A helical minibinder against the growth inhibitor PemK

The site on PemK, a growth inhibitor from the Bacteroidota/Chlorobiota group, poses a mixed chemical problem. Leucines and phenylalanines on and beside a helix form a greasy patch, while the adjoining strands and loops present threonines, histidines and backbone polar groups. A 92-residue helical minibinder has to accommodate both. All structures and binding outcomes here are predicted by computation, not measured.

Target sequence: MKYKIVLVPFPFDDFSETKVRPAVCLTKKIGKYNHIVIAFITSQTPPDKTPTDIVLEKSDETGLKINSMLRLHRLTTIPFDLIKRQLGQVPAHKKVEIQNKLFRLFGLK

Starting binder sequence: SESFAEKLAKIAKEASDPEDLLDEALKFFLEFEEELKEDPNAKFALGFFLLFAILGYEPVKKYVKEQGNEKLQKAVEEAEEIWNEYMKEMEQ

Structure prediction before any mutation:
């Protein structure tokens, strides 16, 4: 699952499951309950853009229908079974950018 | 209010498996970012723990080695020792 782009319900406690948001999986399945760390993607220009935001382009590889923004500070853990659909994956050059910005997010730079 | 050392010790004591520890550590780091700036030892310990959990041990070591910063290399080694001891305790 690492670096896959997926659709997840949001908010997570909404049993209607009619609202979904794209997200990047940042880890493989972890632990006996198969949790994954994700970061949310938005198609809207955020009013409070951050240094750790990453552009993800519309493409067949990403499966995104519009150029979007990966918001690395919007991290959470979810169970794997919550994932509704896989859209695509993060391009190789963006994986390096994600890694570098995670080092920045956690205060090592 | 509670000190950072007390908050970190609480997270370590209350975690029952890797999923709980990761979730609580992530929430703590994101919620207390400003307080962490004032306590570099806690910041490095928690930051490297989260980086190990998300990126894996080898990519983090490679990144720190490439930076050429002796203080960061020492910090990664210390965090590795803490991580290994934690994992041993979880196996008992």
């Amino acid at each position: 699952m690492k670096y896959k782009i997926v659709l997840v319900p949001f908010p997570f406690d909404d049993f209607s499951e009619t609202k979904v948001r794209p997200a990047v999986c940042l880890t493989k399945k972890i632990g006996k309950y198969n949790h994954i760390v994700i970061a949310f993607i938005t198609s809207q220009t955020p009013p409070d853009k951050t240094p750790t935001d990453i552009v993800l382009e519309k493409s067949d590889e990403t499966g995104l229908k519009i150029n979007s923004m990966l918001r690395l500070h919007r991290l959470t853990t979810i169970p794997f079974d919550l994932i509704k659909r896989q859209l695509g994956q993060v391009p190789a050059h963006k994986k390096v950018e994600i890694q570098n910005k995670l080092f920045r997010l956690f205060g090592l730079k | 209010s509670e000190s950072f050392a007390e908050k970190l010790a609480k997270i370590a004591k209350e975690a029952s498996d890797p999923e709980d520890l990761l979730d609580e550590a992530l929430k703590f780091f994101l919620e207390f970012e400003e307080e962490l700036k004032e306590d570099p030892n806690a910041k490095f310990a928690l930051g490297f723990f989260l980086l190990f959990a998300i990126l894996g041990y080898e990519p983090v070591k490679k990144y720190v080695k490439e930076q050429g910063n002796e203080k960061l290399q020492k910090a990664v080694e210390e965090a590795e020792e803490i991580w290994n001891e934690y994992m041993k305790e979880m196996e008992q």

Each trial mutates the reference, the best binder so far, which is initially the starting design. Residues belong to the binder unless identified as the target's.

1. Glu19Ala is likely to benefit binding relative to the reference. In helix 2, glutamate lies against target Ile30, Gly31, Tyr33 and His35 and hydrogen-bonds to the backbone of target Tyr33 and Asn34. Alanine keeps only target Ile30 and His35, but Asp17 now reaches target Gly31 and bonds to the target's Lys32 backbone. The smaller residue may let the neighboring loop settle closer. The mutation is retained.

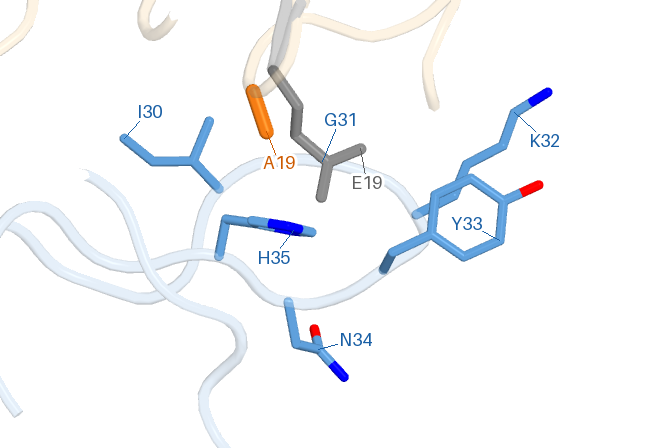
Glu19Ala beside target Ile30, Tyr33 and His35, with the old side chain gray, the new one orange and target residues blue. Here and below, any dashes link polar atoms that lie close in one sampled model; some don't hold up in repeat predictions, and the text doesn't count them.

2. Should Asp17Trp, Asp23His and Phe44Ala be adopted, the target is predicted to be held more weakly. Tryptophan loses the loop's contacts with target Gly31 and Lys32, and alanine abandons target Leu108. Histidine adds a hydrogen bond to target Thr77, apparently insufficient compensation. The reference stands.

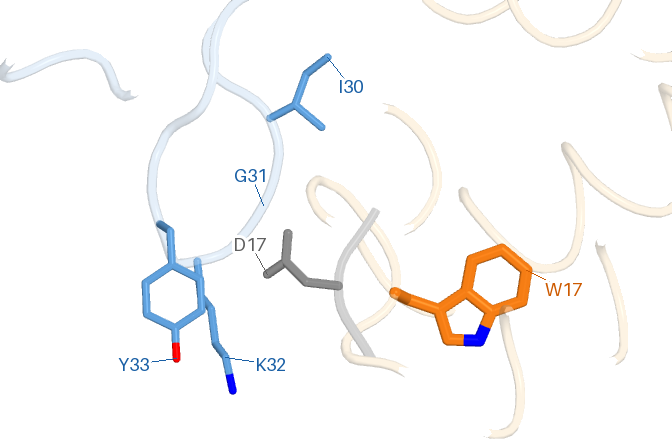
Asp17Trp near target Gly31 and Lys32.

3. Asp23Glu, Leu51Lys and Ile54Tyr: a far worse binder in prediction, with no reliable bound arrangement. In the reference, Asp23 touches target Thr77, while on helix 3 Leu51 sits among target Leu102, Phe103, Phe106 and Leu108, and Ile54 meets target Thr27 and Phe106. Burying a lysine charge is a plausible, though unisolated, cause. All are discarded.

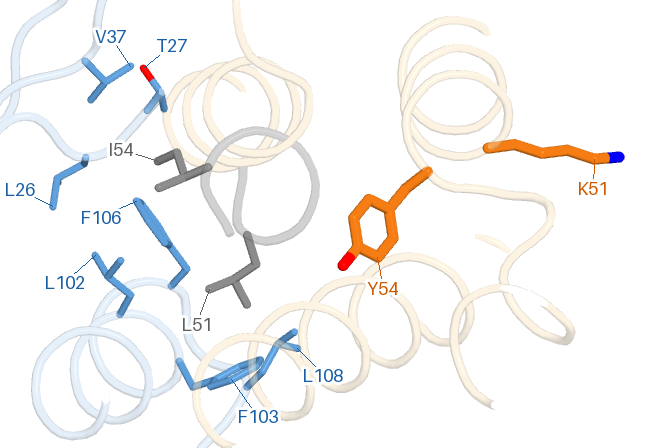
Ile54Tyr and Leu51Lys, overlaid on the earlier pose, near target Thr27, Phe103 and Phe106.

4. Leu26Arg with Pro59Glu is likely to be highly detrimental to binding. Leu26 ordinarily contacts target Leu75 and Phe106, and Pro59, in helix 4, rests on target Gln99. Both replacements introduce charge, but the complex is too uncertain to attribute the loss to either. The reference is unchanged.

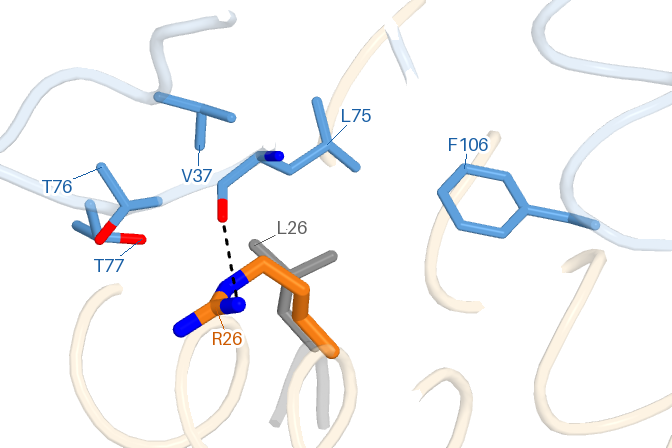
Leu26Arg near target Leu75 and Phe106.

5. With Phe29Met, Ile54Val and Leu55Phe, the target is expected to be held much more weakly, and no dependable pose emerges. The original Phe29 and Ile54 meet target Phe106, and Leu55 meets target Gln99, Leu102 and Phe103. All replacements remain hydrophobic, suggesting that shape matters here too. None is kept.

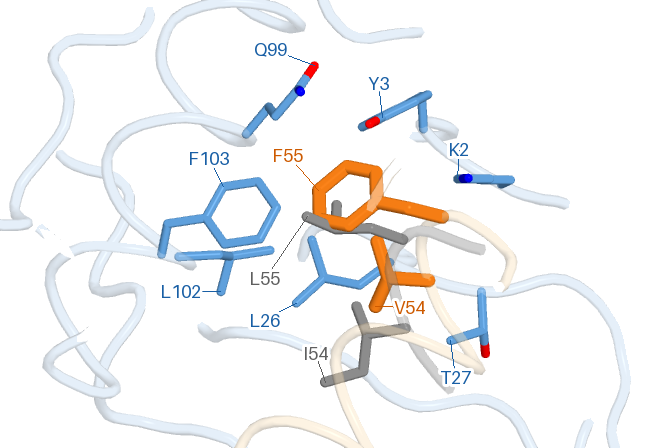
Leu55Phe and Ile54Val near target Thr27, Leu102 and Phe103.

6. Lys43Arg, Tyr63Arg and Leu72Met: a better predicted binder. Arg43 grazes target Leu105 and Phe106, where lysine had no stable contact. Arg63 keeps target Phe103 but trades target Leu108 and Lys109 for a hydrogen bond to target Asn100. Met72, in helix 5, newly reaches target Leu108, perhaps covering what tyrosine vacates. Their contributions cannot be separated, and all enter the reference.

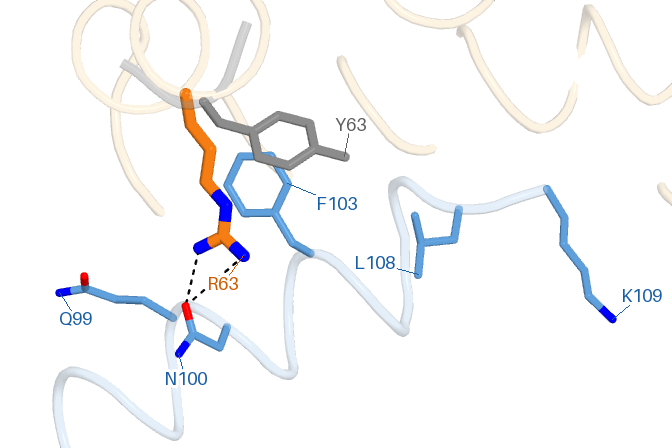
Tyr63Arg near target Asn100, Phe103 and Leu108.

7. Phe44Tyr, Phe48Ile and Arg63Tyr are together likely to favor binding. Tyr44 only skims target Leu108, on which phenylalanine rested, while Ile48 takes up that leucine in place of a faint contact with target Phe103. Restored Tyr63 gives up target Asn100 and spans target Phe103, Leu108 and Lys109. Better nonpolar coverage of the target's tail may explain the gain. The set is carried forward.

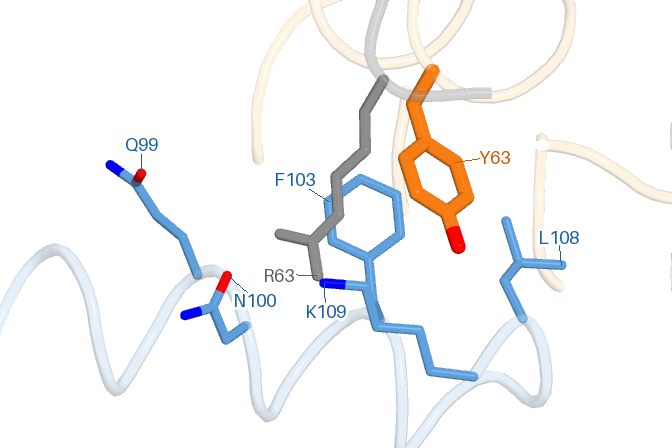
Arg63Tyr near target Phe103, Leu108 and Lys109.

8. Should Leu26Arg and Glu89Leu be introduced, a tighter hold on the target is predicted. Arginine leaves target Phe106 but stays against target Leu75 and hydrogen-bonds to its backbone, a suitable partner for a long donor side chain. Position 89 has no stable target contact either way, and Asp17 loses target Gly31 and Lys32. Both mutations are kept, so the failure in trial 4 may reflect Pro59Glu or the earlier background.

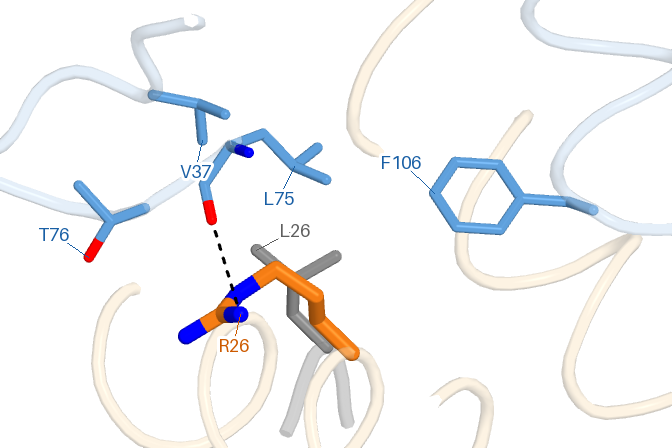
Leu26Arg near target Leu75, Thr76 and Phe106.

9. Pro18Arg, Asp23Ala and Leu51Phe: a much poorer binder by computation, without a credible pose. The changes remove the proline lying on target Ile30 and Gly31, delete a hydrogen-bonding partner of target Thr77, and enlarge the central leucine. Crowding at position 51 is one possible cause. The reference remains.

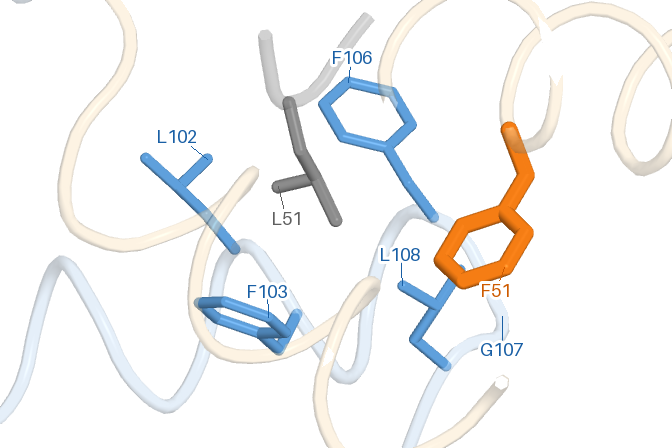
Leu51Phe, overlaid on the earlier pose, near target Leu102, Phe103, Phe106 and Leu108.

10. Gly47Phe, Leu50Val and Leu51Phe are likely to harm binding severely, and the complex cannot be modelled with confidence. In the reference, Gly47 lies just within reach of target Phe106 and Leu108, and Leu50 contacts target Phe106. The added rings may overfill the space between helix 3 and the hydrophobic patch. The set is dropped.

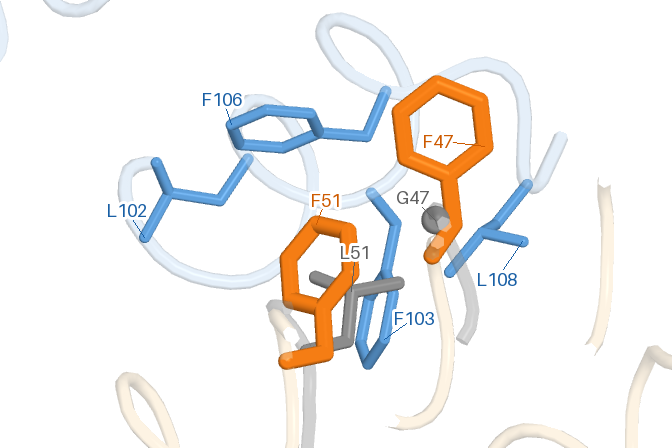
Leu51Phe and Gly47Phe near target Phe103, Phe106 and Leu108.

11. If Ile54Phe and Tyr63Glu are adopted, the target is predicted to be held far more weakly. The binder shifts, position 54 loses target Thr27, Phe106 and a backbone hydrogen bond to target Lys2, and position 63 loses target Phe103 and Lys109. Leu22 also leaves target Val37. Either ring bulk or the acidic charge could be responsible, and neither mutation is kept.

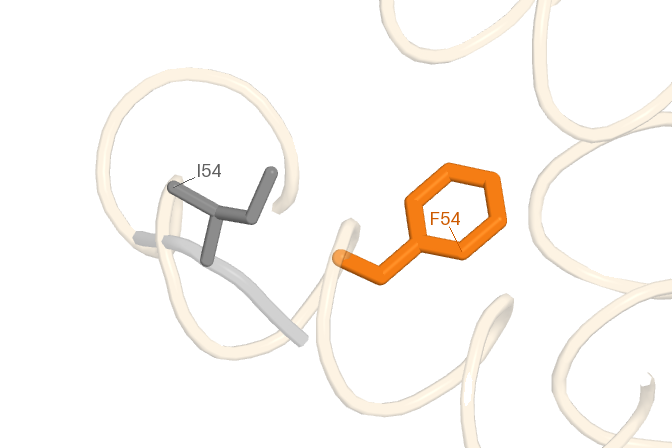
Ile54Phe, with the old binder overlaid on the new pose and no target residue near enough to draw.

12. Ala53Ile: a worse binder, as modelled. Alanine in helix 3 brushes target Thr27, and isoleucine adds only a glancing contact with target Ile30. These contacts do not explain the loss, although a branched side chain may fit the helix less well. Alanine stays.

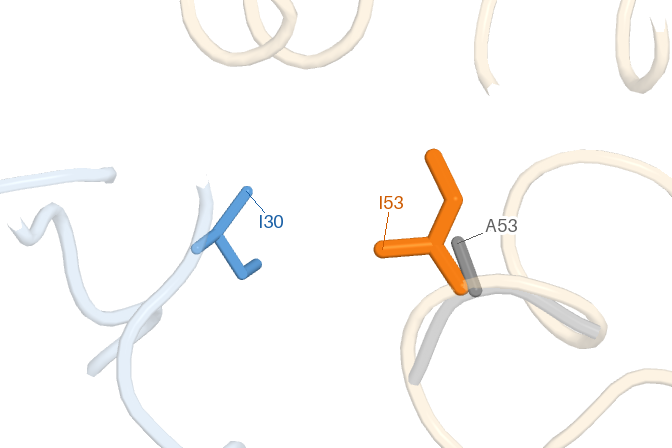
Ala53Ile near target Ile30.

13. Asp23Met with Leu46Val is likely to improve binding. Methionine gives up the hydrogen bond to target Thr77 but lies across target Thr76 and Thr77, and Ala19 also reaches target Thr77. Threonine methyl groups may suit a flexible nonpolar partner. Position 46 stays out of steady contact, though an indirect contribution is possible. Both join the reference.

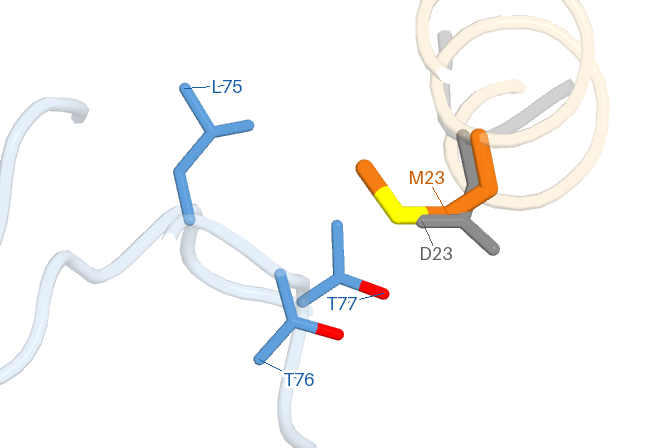
Asp23Met near target Thr76 and Thr77.

14. Should Met23Tyr and Leu55Ile be adopted, a weaker hold is expected. Tyrosine loses target Thr76 and only grazes target Thr77, which Ala19 also leaves. Ile55 preserves the leucine's partners and adds a backbone hydrogen bond to target Lys2, so position 23 is the likelier cause. Both are set aside.

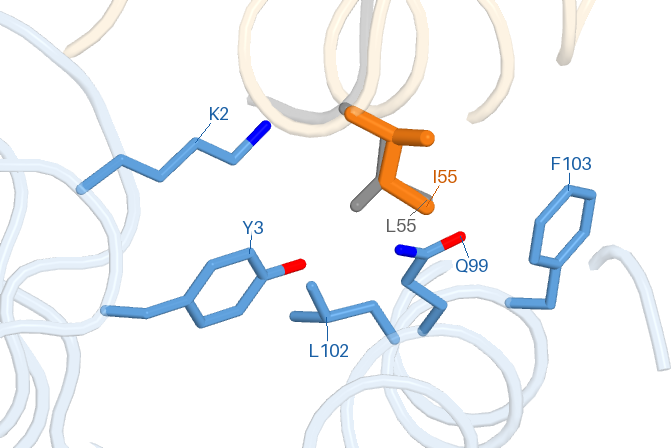
Leu55Ile near target Lys2, Gln99, Leu102 and Phe103.

15. Pro18His and Tyr44Lys: a far weaker predicted binder. Position 18 moves from target Gly31 to Ile30, and Lys44 lies against target Leu108, which tyrosine only skimmed. Met23 loses both target threonines, and the Arg26 hydrogen bond moves from target Leu75 to His73, suggesting that helix 2 is displaced. The reference is retained.

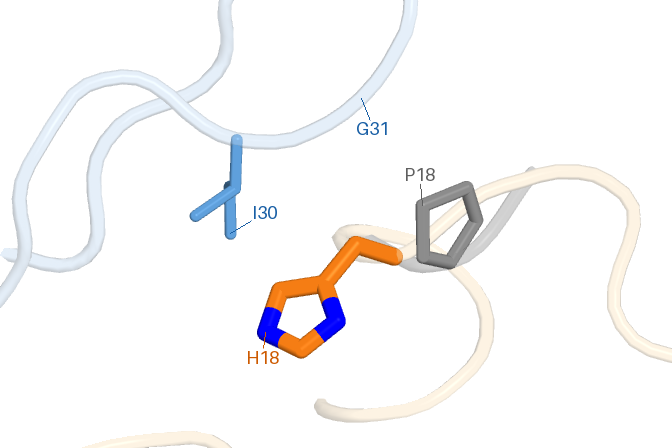
Pro18His near target Ile30 and Gly31.

16. Arg43His is likely to be roughly neutral for binding. Arginine only brushes target Gly107, and histidine makes no lasting contact, so this peripheral position appears to contribute little. Arginine remains.

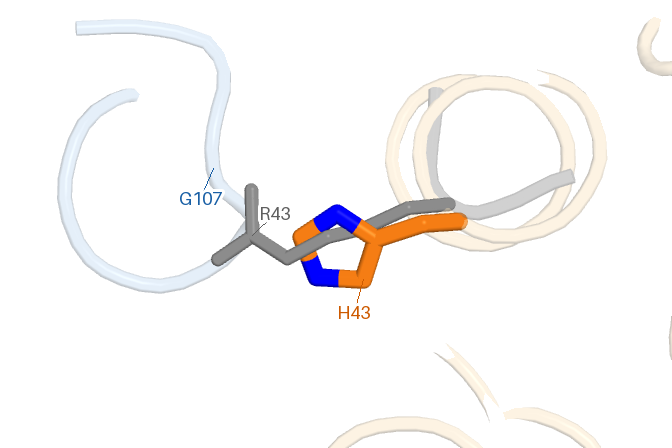
Arg43His near target Gly107.

17. With Met90Gln, the target is predicted to be held much more loosely. Methionine in helix 5 rests on target Ile30, a contact that the similarly sized but polar glutamine loses. Ile54 leaves target Thr27, Leu55 leaves target Gln99, and Arg26 again switches to target His73. This nonpolar contact may help seat the whole binder, and methionine is kept.

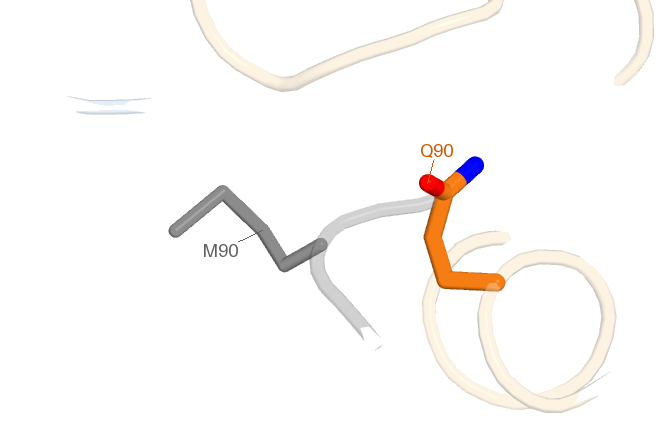
Met90Gln, with the old binder overlaid on the new pose and no target residue within drawing range.

18. Ala19Asp, Arg26Leu and Met90Leu: a much worse binder in the model. Aspartate adds hydrogen bonds to target His35 and Thr77, though possibly at a cost in desolvation. Leu26 regains target Phe106 but forfeits the backbone bond to target Leu75, and Leu90 only skims target Ile30 and Gly31. The causes are not separable, and the reference stands.

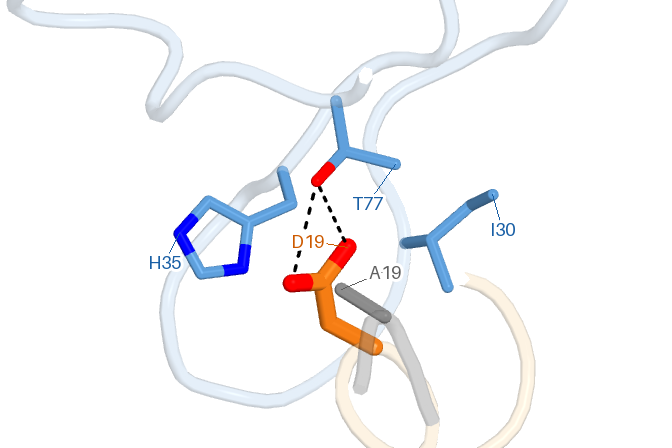
Ala19Asp near target His35 and Thr77.

19. Met23Thr, Ile48Met and Ile54Ala are likely to be strongly detrimental, leaving no trustworthy pose. The original residues cover target Thr76 and Thr77, Leu108, and Thr27 and Phe106, respectively. Shortening positions 23 and 54 plausibly leaves gaps. None is adopted.

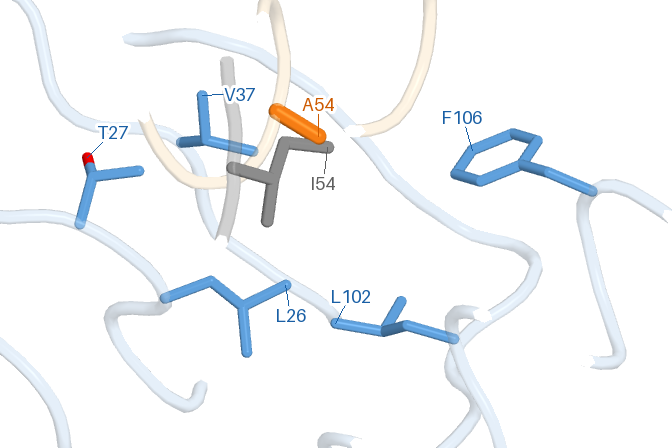
Ile54Ala near target Thr27, Leu102 and Phe106.

The best design is the reference from trial 13, predicted to bind far better than the start, with a confidently modelled interface. It carries Glu19Ala, Asp23Met, Leu26Arg, Lys43Arg, Phe44Tyr, Leu46Val, Phe48Ile, Leu72Met and Glu89Leu.

Final binder sequence: SESFAEKLAKIAKEASDPADLLMEARKFFLEFEEELKEDPNARYAVGIFLLFAILGYEPVKKYVKEQGNEKMQKAVEEAEEIWNEYMKLMEQ

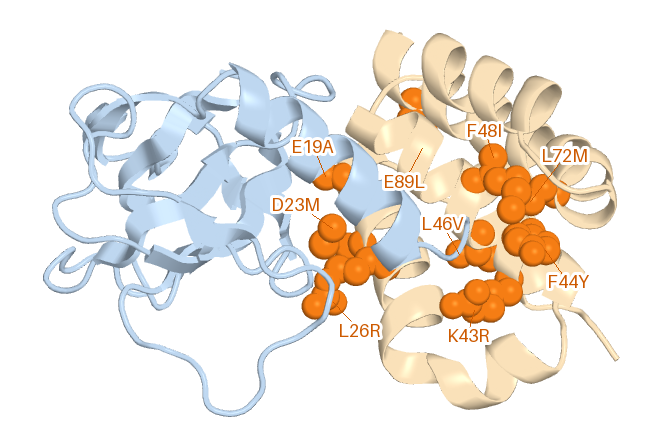
The final complex, with the target pale blue, the binder pale orange and side chains differing from the start as orange spheres.

The predictions favor a closely fitted aliphatic core of Leu50, Leu51, Ile54 and Leu55 against target Leu102, Phe103 and Phe106, with Phe29 alongside and Ile48, Tyr63 and Met72 covering target Leu108. On helix 2, they favor proline at 18, a small residue at 19, methionine at 23 across the target threonines, and arginine at 26 bonding to the target's Leu75 backbone. Target Ile30 appears to need a long nonpolar partner such as Met90.

They disfavor a polar residue at 90 and a bulky branched one at 53. Charge or a ring at 51 and resizing at 54 also appear best avoided, although these were tested only alongside other mutations. Added hydrogen bonds do not reliably improve predicted binding when nonpolar contacts are lost with them.